# Reshaping a minibinder against ribosome-binding factor A

The target is ribosome-binding factor A from Thermoprotei: MIEKDRERLLRKALEEFRDEVLKIKGVVSVIIPDEEFYESNVLVILSKIDREILERIMKIKFLIEDRYKEEIMISPYIALEGEDIVSKIEETSRGGYKRS

The starting design is a 76-residue minibinder: MSEAEEEYRALLEEFPPEDVEEVEELVQMLLRRAKRIIERVEEEEEELDEEEIERAALMARRYVREALRLLRRLSR

A model of the two together, with the target as the first chain:
């Protein structure tokens, strides 16, 4: 697969992931930043750490990755409301700040 | 592939799969996916080109890193 096609598929897969994960009770928000961070490509913000919520998130990840024949990888970073990483990623994404 | 393979093997020495039944199922699922990727590369090395090997190494490393992060969250 051509690299720019993979980038397009990844964006589509991340948007599908976000849409499904947002349906889970306990998920506060899901942010797809412009650039990867800590080898992750999507931030999932929870109200609490709960095994059932984590299971549902990971099953959604695997289901989507399998549907795309592992041509893309969804790498979620799990955070709680109020953690520093949330403020850092929101600041970078909202500001329209681009490095590339 | 050596960096991802090294991280995977180091994790297995600290947390062998057979001894991690008390670890959450999700950590095991992530590690099993990394293992399958590493085994596929080892078994099919002559059939894979350099780009495919590099991509597989990246994917395996990310599964291991995701497993470590999840383990830390669940250990608290």
């Amino acid at each position: 697969m051509i690299e720019k096609d993979r980038e397009r598929l990844l964006r589509k897969a991340l948007e599908e992931f976000r849409d499904e994960v947002l349906k889970i009770k306990g998920v506060v928000s899901v942010i797809i930043p412009d650039e990867e961070f800590y080898e992750s490509n999507v931030l999932v913000i929870l109200s609490k750490i709960d095994r059932e919520i984590l299971e549902r998130i990971m099953k959604i990840k695997f289901l989507i990755e399998d549907r795309y024949k592992e041509e893309i990888m969804i790498s979620p970073y799990i955070a709680l409301e109020g953690e520093d990483i949330v403020s850092k990623i929101e600041e970078t994404s909202r500001g329209g700040y681009k490095r590339s | 592939m050596s960096e991802a393979e090294e991280e995977y093997r180091a994790l297995l020495e600290e947390f062998p799969p057979e001894d991690v039944e008390e670890v959450e199922e999700l950590v095991q699922m992530l590690l099993r996916r990394a293992k399958r990727i590493i085994e596929r590369v080892e078994e099919e090395e002559e059939e894979l080109d350099e780009e495919e090997i590099e991509r597989a190494a990246l994917m395996a490393r990310r599964y291991v890193r995701e497993a470590l992060r999840l383990l830390r969250r669940l250990s608290r």

The binder's second and third helices face a mixed surface. The target offers nonpolar side chains (Leu54, Met58, Phe62, Met73), a strand (Pro76 to Leu80) and many acidic residues (Glu36, Glu39, Glu65, Asp66, Glu70, Glu83). All structures and binding effects here are computed, not measured.

Each step modifies the parent sequence, the best design so far. Residues belong to the binder unless marked as the target's.

## Step 1: Ala34→Gly

With Ala34→Gly in place, the binder is predicted to outbind the starting design. Neither residue at this helix 2 position holds a target contact, but Leu30 now reaches target Met58, and Met59 target Glu70. Glycine may let the helices settle differently. It is carried forward.

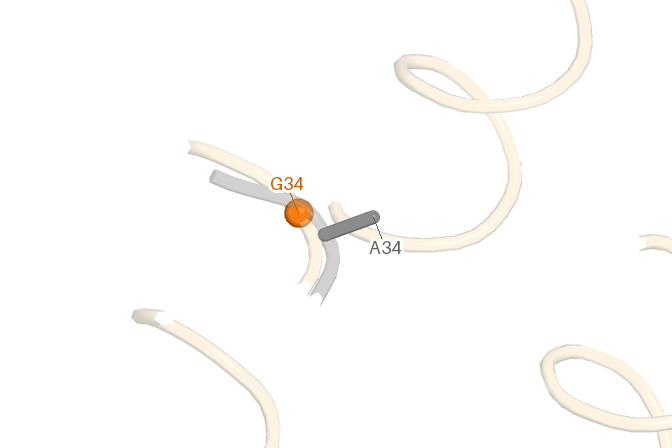
Ala34→Gly, with the old side chain gray and the new orange; target residues, blue elsewhere, are too distant to draw. In every panel, a dashed line is a polar contact in that particular model; the discussion ignores those that don't recur across predictions.

## Step 2: Glu24→Lys and Arg40→Tyr

Here helix 2 carries Glu24→Lys and Arg40→Tyr, and the binder is expected to underperform the parent sequence. Glu24's salt bridge to target Arg51 and Arg40's to target Glu70 disappear, as does the packing gained in step 1. Neither newcomer finds a steady partner, and either could be responsible.

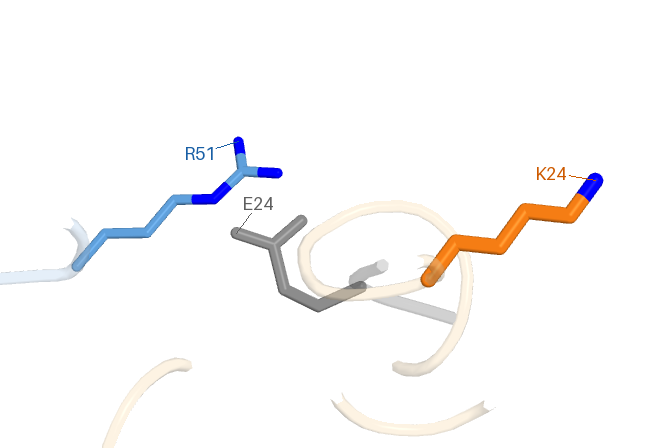
Glu24→Lys beside target Arg51.

## Step 3: Ile37→Gln and Tyr63→Thr

The Ile37→Gln, Tyr63→Thr variant loses a great deal of predicted affinity. Position 37 only grazes target Glu70 either way, although neighbouring Arg36 loses its bridge to that glutamate. On helix 3, Tyr63 hydrogen-bonds to target Glu65 and rests against target Met73; the shorter threonine loses the bond and most of the packing, plausibly the larger cost.

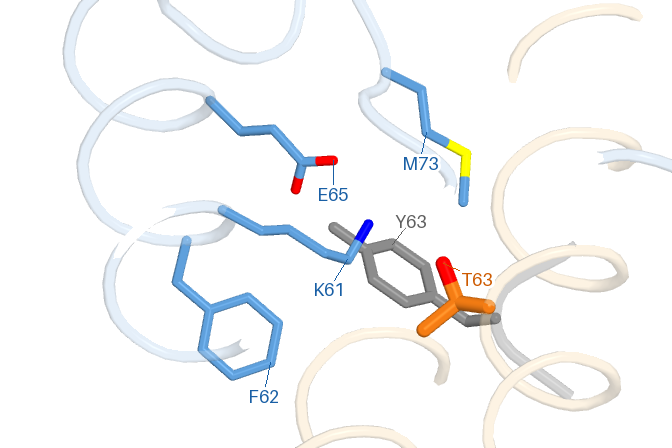
Tyr63→Thr among target Lys61, Phe62, Glu65 and Met73.

## Step 4: Arg61→Phe and Tyr63→Phe

For Arg61→Phe with Tyr63→Phe, the prediction is a large loss of affinity. These helix 3 replacements remove the charge that pairs with target Glu39 and the hydroxyl that bonds to target Glu65. The variant cannot be placed reliably on the target, so its contacts are unknown.

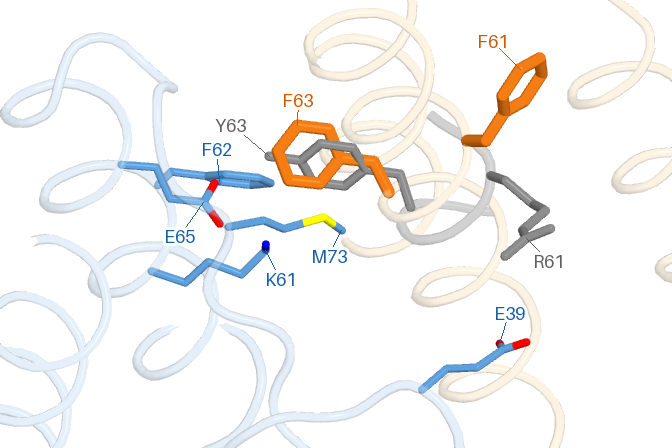
Arg61→Phe and Tyr63→Phe with target Glu39, Glu65 and Met73.

## Step 5: Arg33→Gln and Glu66→Gln

Next comes Arg33→Gln with Glu66→Gln, whose modelled binding is far weaker than the parent sequence's. The glutamines still lie against target Phe62 and Ser75, respectively. Being neutral, they cannot reproduce Arg33's salt bridges to target Glu65, Asp66 and Glu70, or Glu66's to target Lys61. Losing arginine from that acidic cluster probably hurts, though its effect is not isolated.

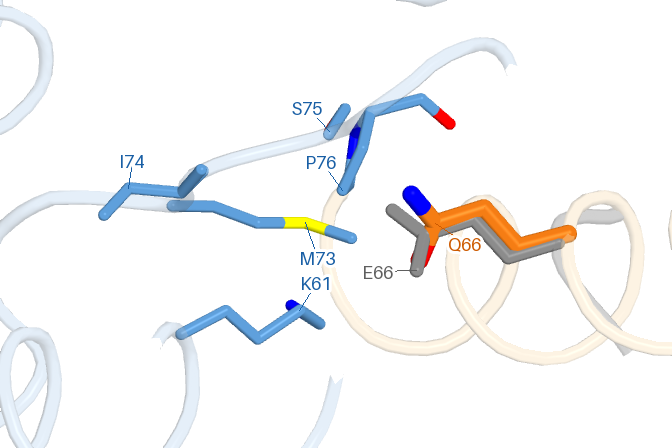
Glu66→Gln near target Lys61 and Ser75.

## Step 6: Glu24→Pro

Set against the target, Glu24→Pro shows a computed loss in affinity. The salt bridge to target Arg51 gives way to a glancing touch, and Leu30 leaves target Met58. Proline lacks a backbone amide hydrogen and may also disturb helix 2.

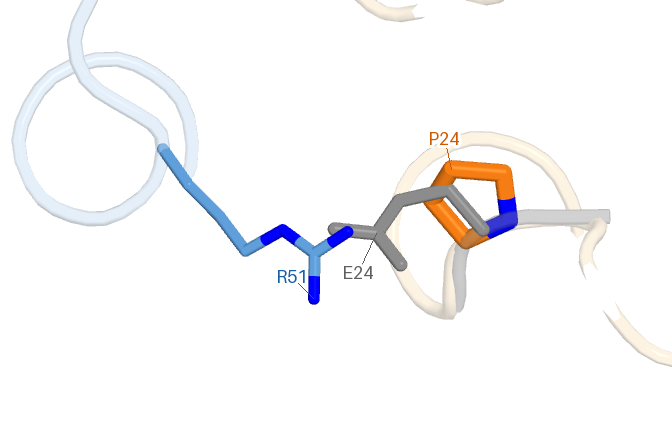
Glu24→Pro beside target Arg51.

## Step 7: Tyr63→Leu and Arg73→Glu

With Tyr63→Leu and Arg73→Glu in helix 3, the binder is predicted to fall short of the parent sequence. Leucine keeps the packing against target Met73 but cannot bond to target Glu65. Position 73 loses its hydrogen bond to the target's Ile78 backbone, and its salt bridge with target Glu83 becomes a presumably repulsive pair of acids.

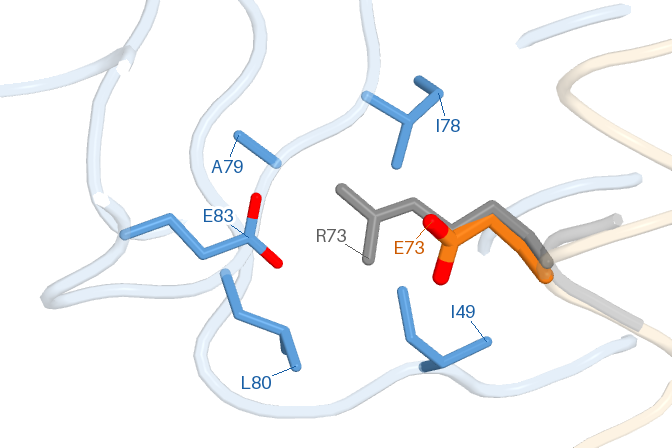
Arg73→Glu near target Ile78 and Glu83.

## Step 8: Leu30→Asn

This binder carries Leu30→Asn and trails the parent sequence in modelled binding. From helix 2, leucine nestles against target Met58 and Phe62, whereas asparagine merely brushes them and target Lys61. A small polar amide seems poorly suited to covering this greasy patch.

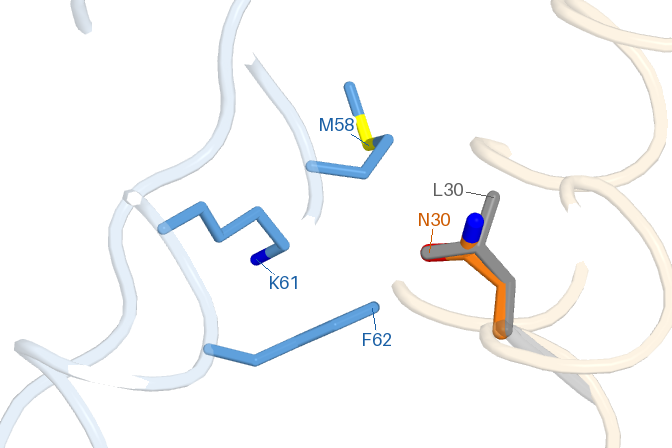
Leu30→Asn facing target Met58, Lys61 and Phe62.

## Step 9: Leu26→Ile and Arg33→His

The Leu26→Ile, Arg33→His variant loses predicted affinity. On helix 2, isoleucine retains target Glu55 and Met58 but misses target Leu54. Histidine, like glutamine earlier, stays against target Phe62 while giving up all three salt bridges. This again suggests that position 33 needs its charge, although isoleucine may contribute.

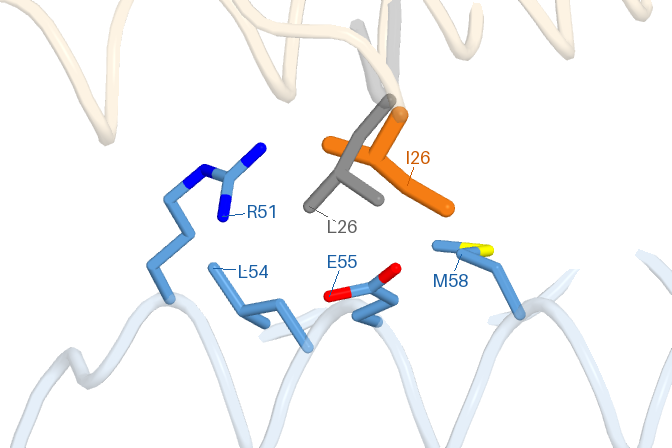
Leu26→Ile near target Leu54, Glu55 and Met58.

## Step 10: Leu26→Gln and Glu66→Trp

For Leu26→Gln with Glu66→Trp, the computed outcome is a steep drop in affinity. A polar residue replaces the leucine lying on target Leu54, Glu55 and Met58, and a bulky ring replaces the partner of target Lys61 and Ser75. Crowding is conceivable, but no dependable binding arrangement emerges to explain the loss.

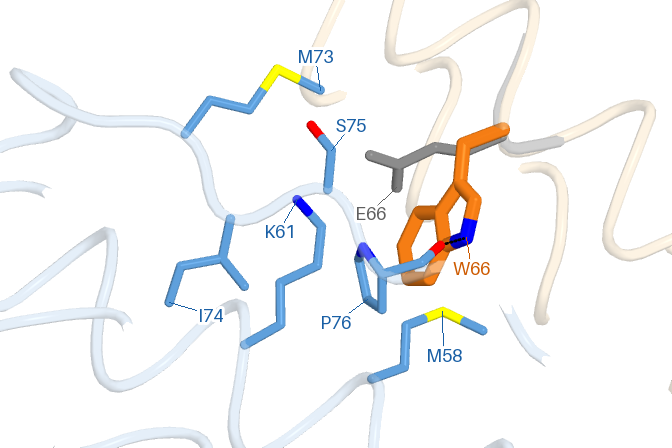
Glu66→Trp with target Met58, Lys61, Ser75 and Pro76.

## Step 11: Arg36→Lys

We turn to Arg36→Lys, whose predicted binding is about level with the parent sequence's. This helix 2 position loses its salt bridge to target Glu70 and gains nothing. The bridge seems dispensable, perhaps because Arg33 and Arg40 also pair with that glutamate. The parent sequence keeps arginine.

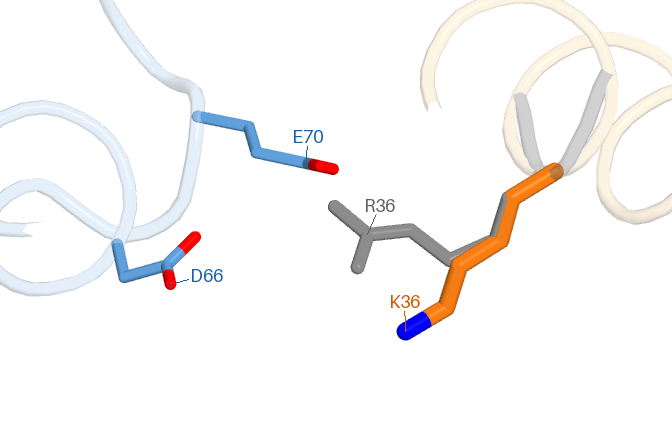
Arg36→Lys near target Asp66 and Glu70.

## Step 12: Arg62→Lys

Modelled against the target, Arg62→Lys shows essentially no change in affinity. From helix 3, lysine preserves both the salt bridge to target Glu36 and the packing against target Met73, so either long cationic side chain appears to serve. The replacement is not kept.

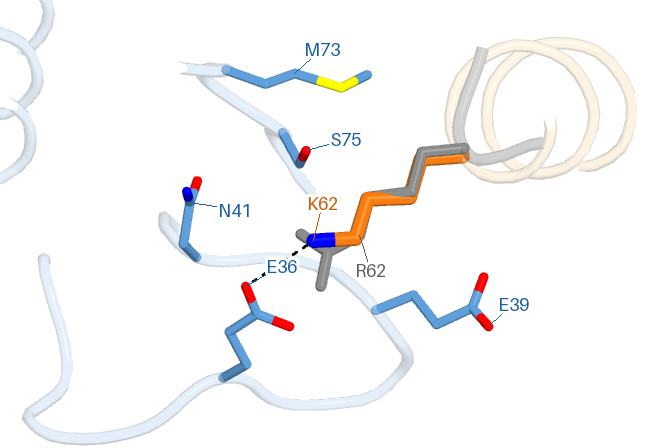
Arg62→Lys near target Glu36 and Met73.

## Step 13: Arg69→His

With Arg69→His in helix 3, the binder is expected to outbind the parent sequence. Arginine hydrogen-bonds to the target's Tyr38 backbone and Ser40. Histidine gives these up, stays against target Tyr77, and adds packing and a backbone hydrogen bond at target Ile78, where Arg73 switches from bonding to packing. Leu70 also reaches target Leu54, and Glu22 settles against target Arg51. The compact ring may fit the strand more closely, and it joins Gly34 in the parent sequence.

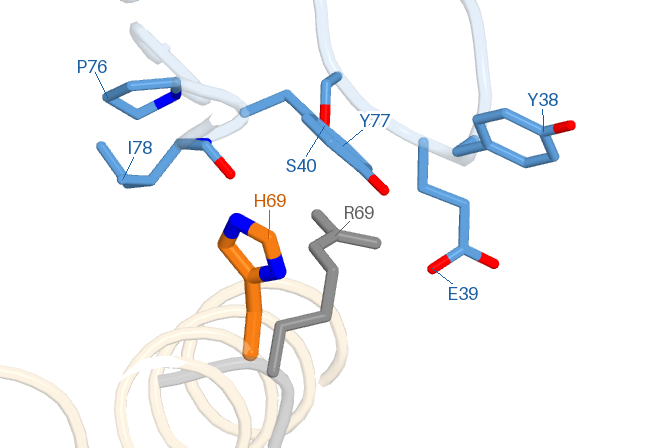
Arg69→His among target Tyr38, Ser40, Tyr77 and Ile78.

## Step 14: Glu24→Pro

Here the binder carries Glu24→Pro again, and is predicted to underperform the new parent sequence. Glu24 now has no steady contact, while proline leans on target Arg51. However, Glu22 loses its packing and salt bridge with that arginine, and Met29 leaves target Lys59. Two losses with proline are consistent with a disturbed helix 2.

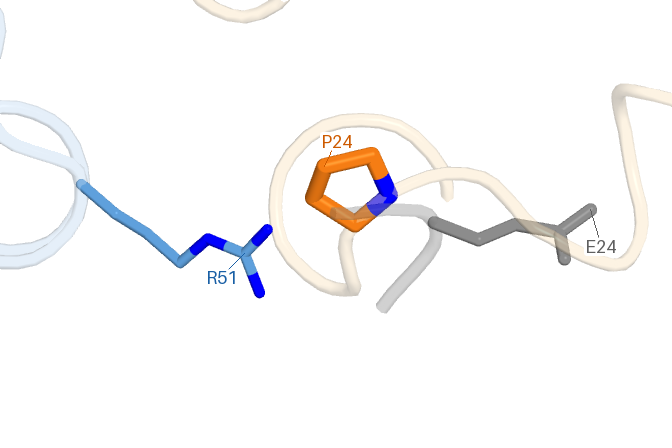
Glu24→Pro next to target Arg51.

## Step 15: Leu26→Gln

The Leu26→Gln variant loses computed affinity. Leucine now rests only on target Glu55, and glutamine adds target Met58, so local contacts do not explain the result. Burying an amide may be costly; elsewhere, Met29 parts from target Lys59 and Arg73 from target Ile49.

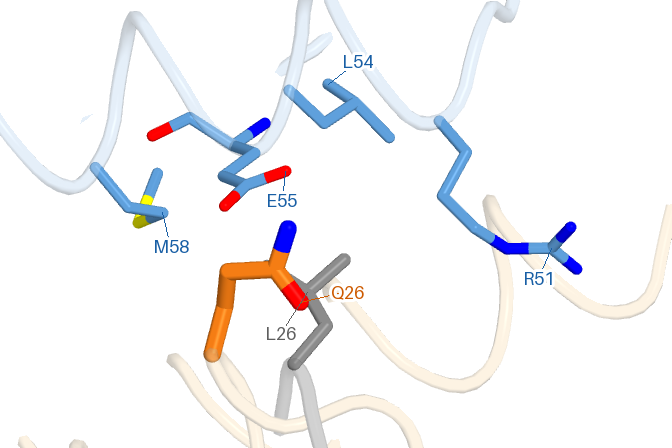
Leu26→Gln near target Glu55 and Met58.

## Step 16: Arg40→Lys and Glu66→Leu

For Arg40→Lys with Glu66→Leu, the predicted outcome is a gain of affinity. Position 40 loses its bridge to target Glu70. Position 66 trades polar bonds with target Lys61 and Ser75 for packing against target Met58, Lys61 and Pro76. New hydrogen bonds link Tyr63 to target Lys61 and Arg65 to the target's Pro76 backbone. Leucine may offer a nonpolar fit that polar glutamine and bulky tryptophan cannot, but neither replacement is tested alone. Both are kept.

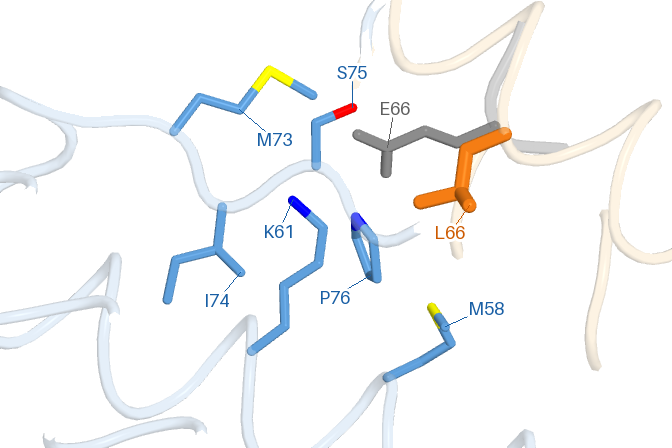
Glu66→Leu among target Met58, Lys61, Ser75 and Pro76.

## The final design and what the target wants

The best design combines Ala34→Gly, Arg40→Lys, Glu66→Leu and Arg69→His, and is predicted to bind far better than the start: MSEAEEEYRALLEEFPPEDVEEVEELVQMLLRRGKRIIEKVEEEEEELDEEEIERAALMARRYVRLALHLLRRLSR

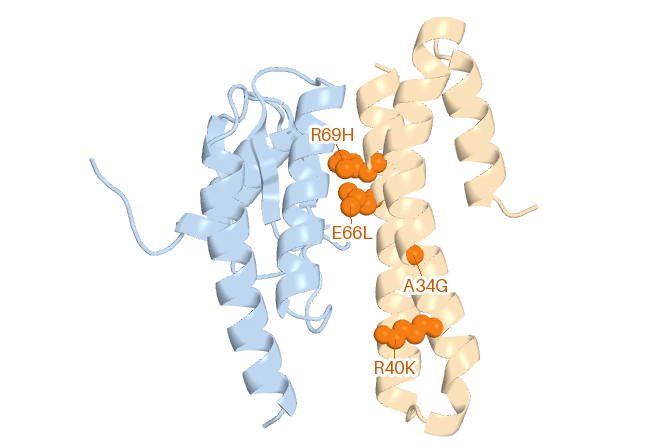
The final complex, with the target pale blue, the binder pale orange and the changed side chains as orange spheres.

On helix 2, the predictions favor leucine at 26 and 30, facing target Glu55, Met58 and Phe62, and glycine at 34, apparently acting indirectly. Paired replacements suggest keeping Arg33 against the target's acidic cluster.

On helix 3, they favor histidine at 69 beside the target's strand. With less certainty, because the changes come in pairs, they favor a hydrogen-bonding tyrosine at 63, a medium-sized nonpolar residue at 66, and arginines at 61 and 73 facing target Glu39 and Glu83. Lysine is tolerated at 62, as it is at 36 on helix 2.

The predictions argue against proline at 24, polar amides at 26 or 30, and probably an acid at 73 or loss of the charge at 33.